User: How does a binder grip a patch where greasy valines lie among charged arginines, and strands run beside loops? It has to cover nonpolar surface while leaving polar groups with partners. My target is the UPF0102 protein ER308_05015 from Actinomycetota, or possibly one domain of it, and my binder is a nanobody.

Target: MTQRRARLGRIGERMATRHLQDAGLEVLDRNWRCPDDEVRGEIDLVARDGETLVVCEVKTRRRGDDGEPLVAVDARKARRLRRLAAAWLAQDDRSWPGVRIDAIAVSWPASGGSARVVHVRGVA

Starting nanobody: EVQLLESGGGEVQPGGSLRLSCAASGFTLSSYNMSWYRQAPGKQREWVSTILYDGIPLYAESVKGRFTISRDNAKNTLYLQMSSLRAEDTAVYYCATTRRLGSSVDVDGADYWGQGTLVTVKP

Predicted complex (target, then binder):
Amino acid sequence: MTQRRARLGRIGERMATRHLQDAGLEVLDRNWRCPDDEVRGEIDLVARDGETLVVCEVKTRRRGDDGEPLVAVDARKARRLRRLAAAWLAQDDRSWPGVRIDAIAVSWPASGGSARVVHVRGVA
Amino acid sequence: EVQLLESGGGEVQPGGSLRLSCAASGFTLSSYNMSWYRQAPGKQREWVSTILYDGIPLYAESVKGRFTISRDNAKNTLYLQMSSLRAEDTAVYYCATTRRLGSSVDVDGADYWGQGTLVTVKP
């Protein structure tokens, strides 16, 4: 990952965090990794939506990139995110009646202006 | 008053095609994000596709490449062209929207729903 791509990803995650907070969710963790790499990988954002734990995948496109917002989560990624969510839950004392996977796509329209944030709840 | 009315459902063989329609009234469809959802018996409602107000389509991974969302602004109507249908596509399909605008979009936050149209893909 280049320095420029890493910086873009951090900006996208800040925008996603702000969006979640504005939508009434509480962000609990960022870039969470399972202790001792029991489950490999990272959860971009962990959030609470009432009584539901939300695991958010964040994808960011650079300005001028005309592709569709990156909201799809394939079965392999969804399975990994569920395993990571289970690992996160194992360290937490609270009861969570629901767990959900969301996707958040951050992009900048080619016409300029503010970033667009597209949030799909329960994407997988 | 906002109304959404789906049509075009029916029975089809595997590999077949259907086109669903959603007639919108009480608002200008092209000013808002419009979505399709589906619910199979005994399952939770599942997001299928959204067309954003500026025309950009989004698809769930399970339907990408097989389904096409579109709209006809003159008719104020949303469409879902379904092809290569499979048994697992059997569900009641719903048209939905939220009439909220902004730089952030929550596609599962729909405030208005149609009554649904049944699609059955025969075994």

Advisor: Nothing here is measured in a lab: the structures are predicted, and each effect is judged from the computed interface. Each candidate is compared with the parent, the best design so far. Numbering runs sequentially along each chain, without an antibody scheme.

User: What does Leu52Trp/Ser104Leu do?

Advisor: These replacements enlarge a CDR2 residue and a CDR3 residue. Neither has known partners, since the starting nanobody has no reliable placement on the target. Predicted binding is weaker. The candidate's placement is also uncertain, so contacts cannot explain the result.

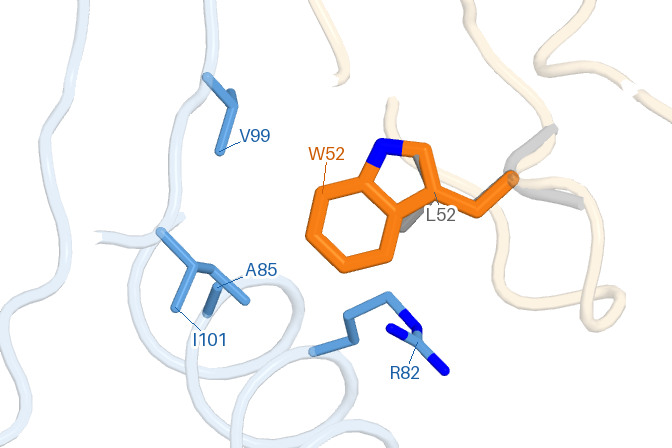
Leu52Trp near target Arg82, Ala85, Val99 and Ile101, with the old binder overlaid on the new pose, the old side chain gray, the new one orange and target residues blue. Here and below, any dashes link polar atoms that lie close in one sampled model; only those that persist from model to model count as bonds in the text.

User: And Pro57Lys/Asp106Leu?

Advisor: This adds a positive charge to CDR2 and removes a negative one from CDR3, again where no contacts can be assigned. The pair is predicted to be deleterious. No dependable binding mode emerges to suggest why, and the starting design remains the parent.

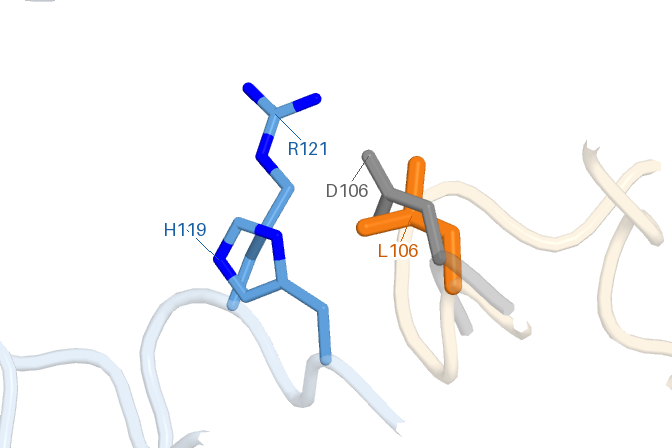
Asp106Leu beside target His119 and Arg121.

User: What about Arg99Leu/Ser104Thr?

Advisor: Both residues lie in CDR3, with no defined partners so far. The replacements are predicted to stabilize the complex, and this candidate becomes the parent. It takes up a definite position, with Thr104 against target His119 and Arg121, while Leu99 makes no lasting contact. Threonine's branched side chain may favor an extended backbone, and losing an arginine may ease repulsion from this arginine-rich target, but neither replacement can be credited alone.

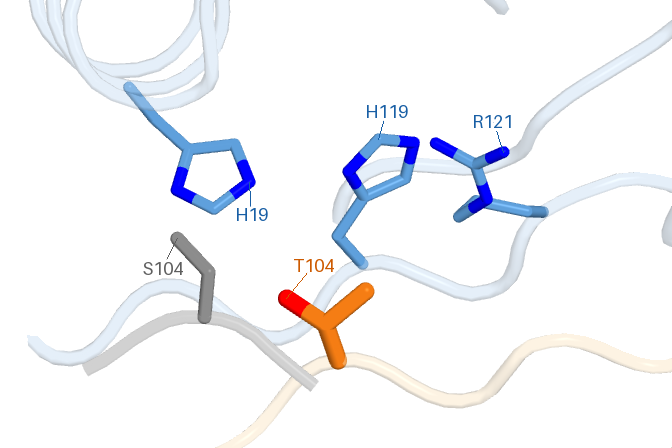
Ser104Thr with target His19, His119 and Arg121, the old binder overlaid on the new pose.

User: How does Thr98Ser/Leu101Gly fare?

Advisor: It trims two CDR3 residues that make no consistent contact with the target. Predicted affinity is higher, so both replacements carry forward. Ser98 and Gly101 have no steady partners either, leaving the gain unexplained by contacts. An effect on the loop's shape is one possibility.

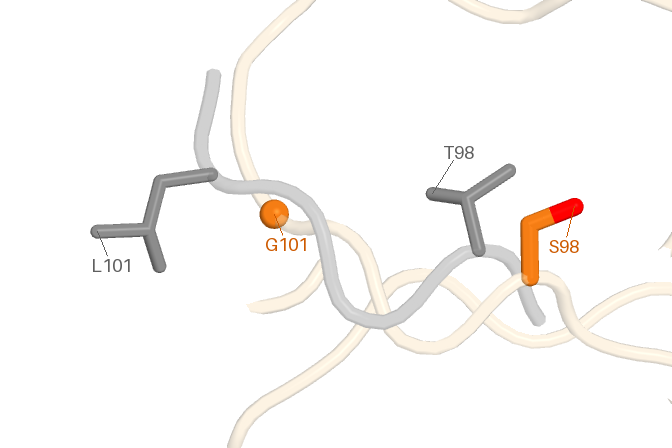
Thr98Ser/Leu101Gly, with no target residue near enough to draw.

User: What happens with Ser103Asn?

Advisor: In CDR3, Ser103 rests on target Val118 and forms a backbone hydrogen bond with His119. The replacement is computed to be unfavorable. Asn103 keeps those interactions and adds hydrogen bonds to target Arg116 and the Val117 backbone, while binder Val105 reaches target Val120. However, binder Trp47, Thr104 and Asp106 lose packing against target Val120, His119 and Arg121, respectively. The larger side chain may win its new bonds at the expense of the surrounding fit.

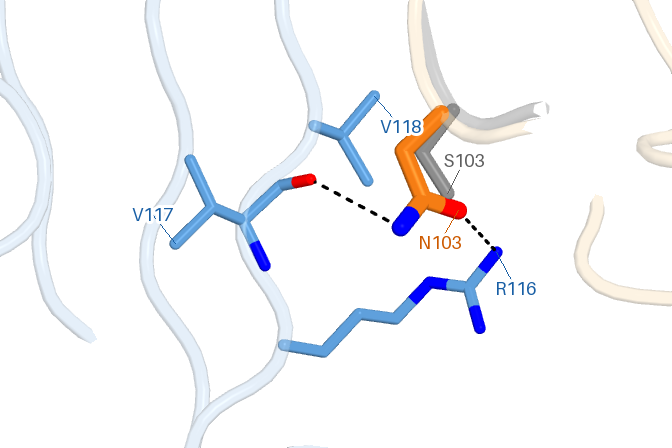
Ser103Asn alongside target Arg116, Val117 and Val118.

User: And Asp106His?

Advisor: Binder Asp106 lies against target Arg121 and forms a salt bridge with it. Predicted binding is far weaker with histidine. His106 still touches the arginine, but the salt bridge is gone, and binder Trp47, Tyr59 and Glu61 come away from target Val120, Glu68 and Ala72, respectively. A mostly neutral ring probably cannot stand in for the carboxylate.

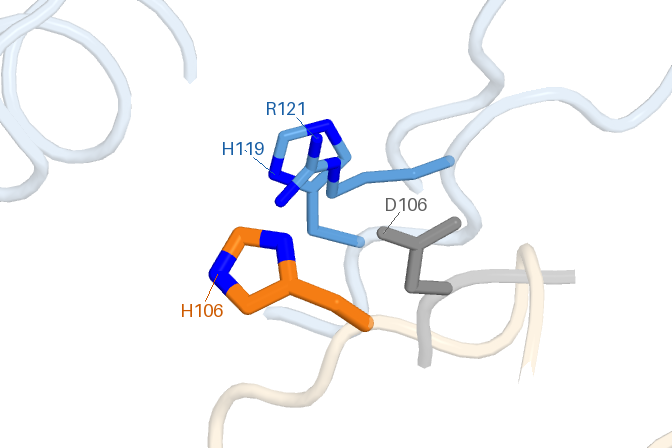
Asp106His next to target His119 and Arg121.

User: What comes of Tyr59Met/Val107Ile?

Advisor: Tyr59 in CDR2 contacts target Glu68. Val107 in CDR3 touches target Gly122 and shares a backbone hydrogen bond with Arg121. Together, the replacements are predicted to destabilize the complex. Ile107 keeps those interactions and adds packing with target Val120 and Arg121, but Met59 finds no stable partner, and binder Trp47, Pro57 and Glu61 lose contacts. Those losses may outweigh the added packing, though either replacement could be responsible.

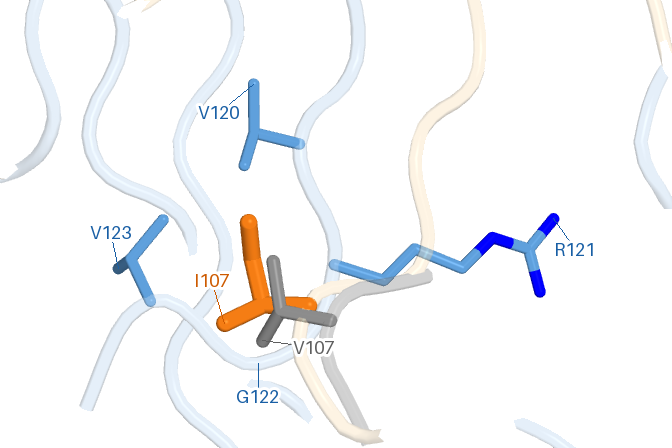
Val107Ile among target Val120, Arg121, Gly122 and Val123.

User: How about Ser103Arg/Thr104Ile?

Advisor: The parent's Ser103 meets target Val118 and the His119 backbone, and its Thr104 meets target His119 and Arg121. Predicted affinity is much lower. Arg103 retains the backbone bond but presses against target Arg116, bringing positive charges together. Ile104 trades target His119 for His19 while still touching Arg121. Crowding and repulsion are plausible causes, although the two effects are not separated.

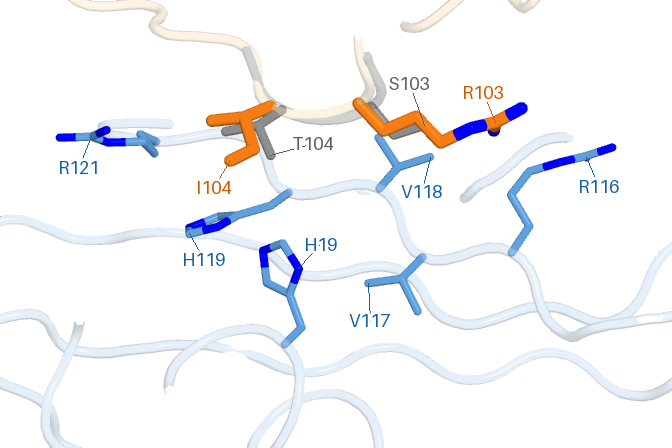
Ser103Arg/Thr104Ile with target His19, Arg116, Val118, His119 and Arg121.

User: What does Leu58Tyr/Thr104Arg give?

Advisor: Leu58 in CDR2 nestles among target Pro69, Val71 and Val118, while Thr104 sits against target His119 and Arg121. This pair is computed to be strongly unfavorable. The nanobody shifts: Tyr58 touches target Leu70 and Val118, Arg104 forms a salt bridge with target Asp22, and the CDR3 backbone gains hydrogen bonds to target Val117. Binder Ile56, Pro57 and Tyr59 lose their contacts with target Glu68 and Pro69. The bulkier side chains may not fit the parent's arrangement.

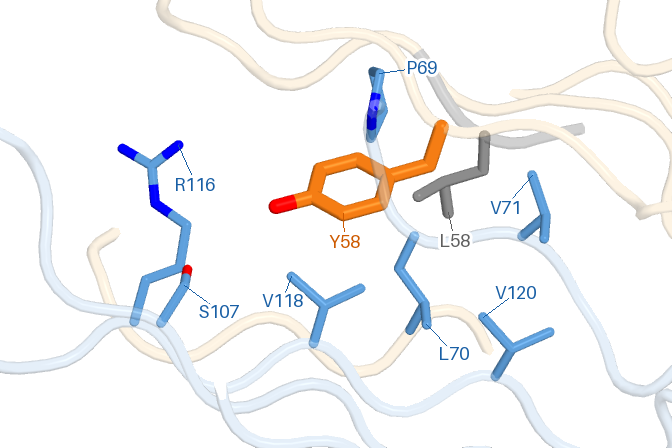
Leu58Tyr amid target Pro69, Leu70, Val71 and Val118.

User: And Thr104Asp alone?

Advisor: This puts an acid in place of the threonine that contacts target His119 and Arg121. It is predicted to be highly deleterious, and the nanobody can no longer be placed reliably. A nearby arginine evidently does not guarantee that an acid will suit. Aspartate lacks threonine's methyl group and its preference for strands, and either might matter.

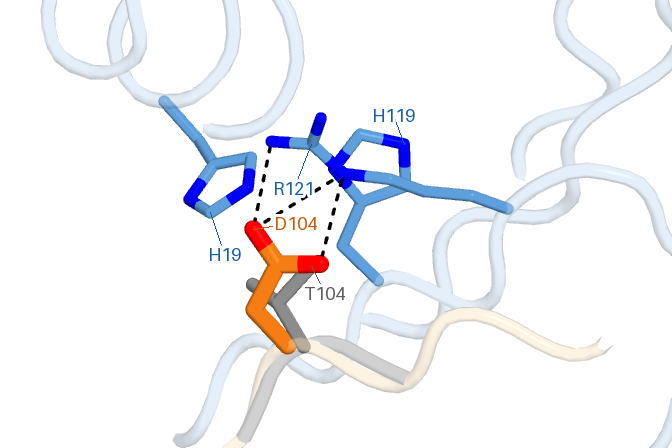
Thr104Asp near target His19, His119 and Arg121.

User: What is the effect of Val107Asp?

Advisor: Binder Val107 covers target Gly122 and bonds to the Arg121 backbone. With aspartate, predicted binding is much weaker, and the binding mode becomes uncertain. A likely cost is stripping water from a charge where a nonpolar side chain sits in the parent.

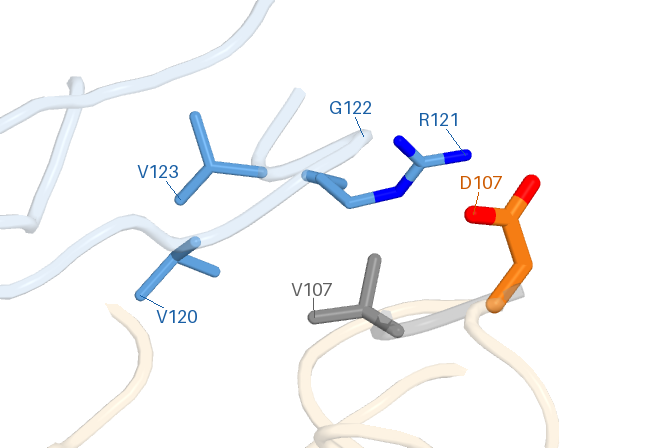
Val107Asp overlaid on the parent's pose, with target Val120, Arg121, Gly122 and Val123.

User: And Asp108Gln?

Advisor: Asp108 in CDR3 only grazes target Arg100 and Gly122. Glutamine is predicted to be beneficial, making this candidate the parent. Gln108 settles against both residues, and binder Val107 gains contact with target Val120, although binder Trp47 leaves Val120 and binder Glu61 leaves target Val73. The longer, neutral side chain probably reaches surface that aspartate cannot.

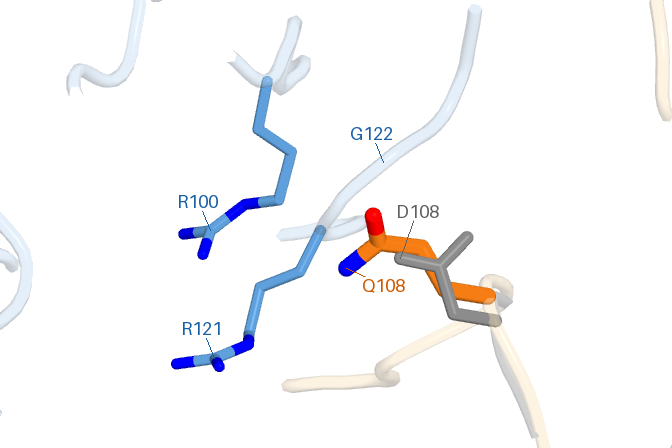
Asp108Gln beside target Arg100, Arg121 and Gly122.

User: What about Thr104Glu/Val105Asp?

Advisor: Both CDR3 residues engage target His119 and Arg121, Thr104 through packing and Val105 through backbone hydrogen bonds. The replacements are predicted to destabilize the complex greatly, leaving no trustworthy placement. Exchanging two strand-favoring residues for acids may undo the backbone pairing, but their separate shares are unknown.

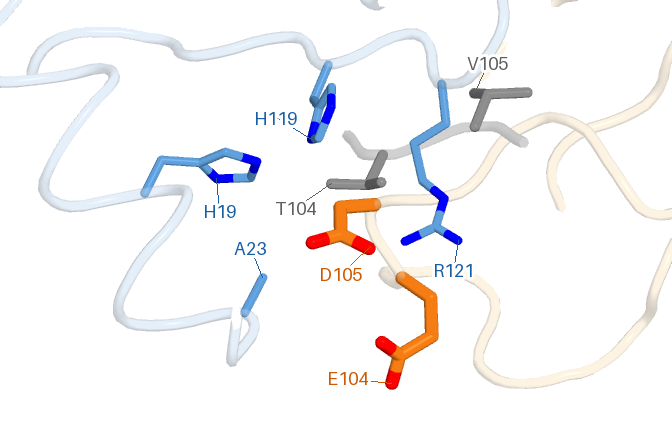
Thr104Glu/Val105Asp overlaid on the parent's pose, with target His19, Ala23, His119 and Arg121.

User: How does Asp106Gly do?

Advisor: It removes the side chain that touches target Arg121 and pairs with its charge. Predicted affinity is far lower, and the nanobody's position is unresolved. As with histidine, the missing salt bridge is a likely cause, and glycine may also loosen the backbone.

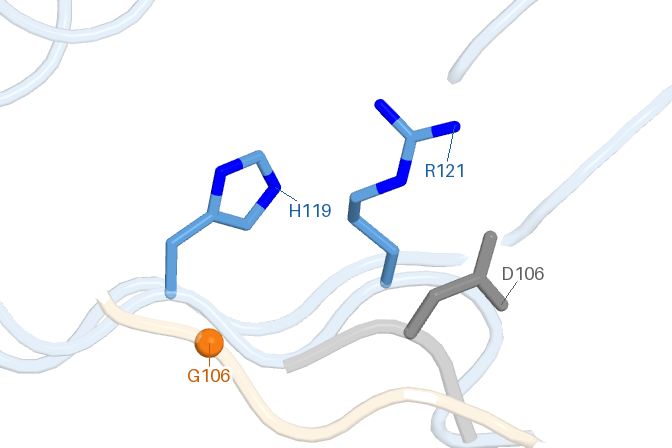
Asp106Gly overlaid on the parent's pose, with target His119 and Arg121.

User: And Asp54Val/Thr104Met?

Advisor: Asp54 in CDR2 just brushes target Arg116, and Thr104 leans on target His119 and Arg121. The combination is computed to be very unfavorable, so the parent stands. Without a reliable structure, contacts offer no explanation, though the result fits a preference for a compact residue at binder position 104.

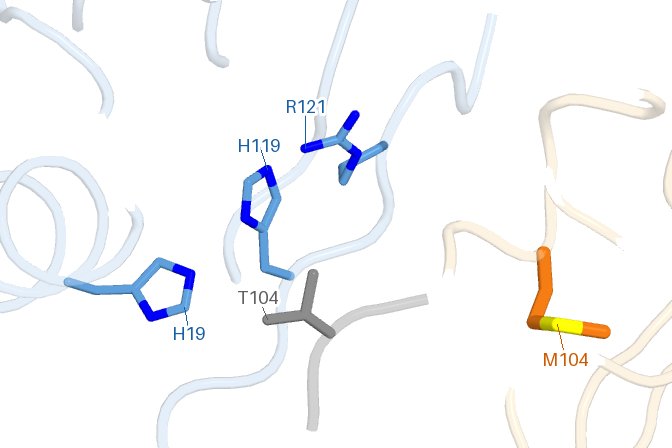
Thr104Met overlaid on the parent's pose, with target His19, His119 and Arg121.

User: Which design comes out best overall?

Advisor: The one carrying Thr98Ser/Arg99Leu/Leu101Gly/Ser104Thr/Asp108Gln. Its predicted binding is far stronger than the starting nanobody's, and its interface is modelled with confidence.

Final nanobody: EVQLLESGGGEVQPGGSLRLSCAASGFTLSSYNMSWYRQAPGKQREWVSTILYDGIPLYAESVKGRFTISRDNAKNTLYLQMSSLRAEDTAVYYCATSLRGGSTVDVQGADYWGQGTLVTVKP

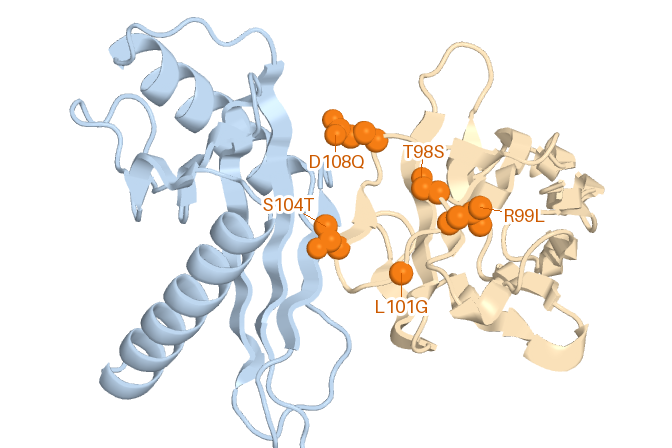
The whole final complex, with the target pale blue, the binder pale orange and side chains that differ from the start as orange spheres.

User: So what does this target want from a binder?

Advisor: The predictions favor a CDR3 that runs along the target's strand, with binder Ser103, Val105 and Val107 bonding backbone to backbone with target His119 and Arg121. Along that stretch they prefer a small serine at 103, a compact, neutral threonine at 104, valines at 105 and 107, an acid at 106 to pair with target Arg121, and glutamine at 108 to reach target Arg100 and Gly122. The evidence at 105 comes only from a paired replacement.

CDR2 supplies largely nonpolar packing. Leu52, Ile56 and Leu58 together cover target Pro69, Val71 and Val118, while binder Pro57 and Tyr59 meet target Glu68. Framework Glu61 adds contact with target Ala72 and Asp74.

The predictions disfavor acids at binder positions 104 and 107, loss of the acid at 106, and larger residues at 103. Bulk at 58 or 104 and loss of Tyr59 also look risky, though these appear only in pairs. Overall, they favor preserving the backbone pairing and CDR2 packing over adding a hydrogen bond or salt bridge that disturbs the surrounding fit.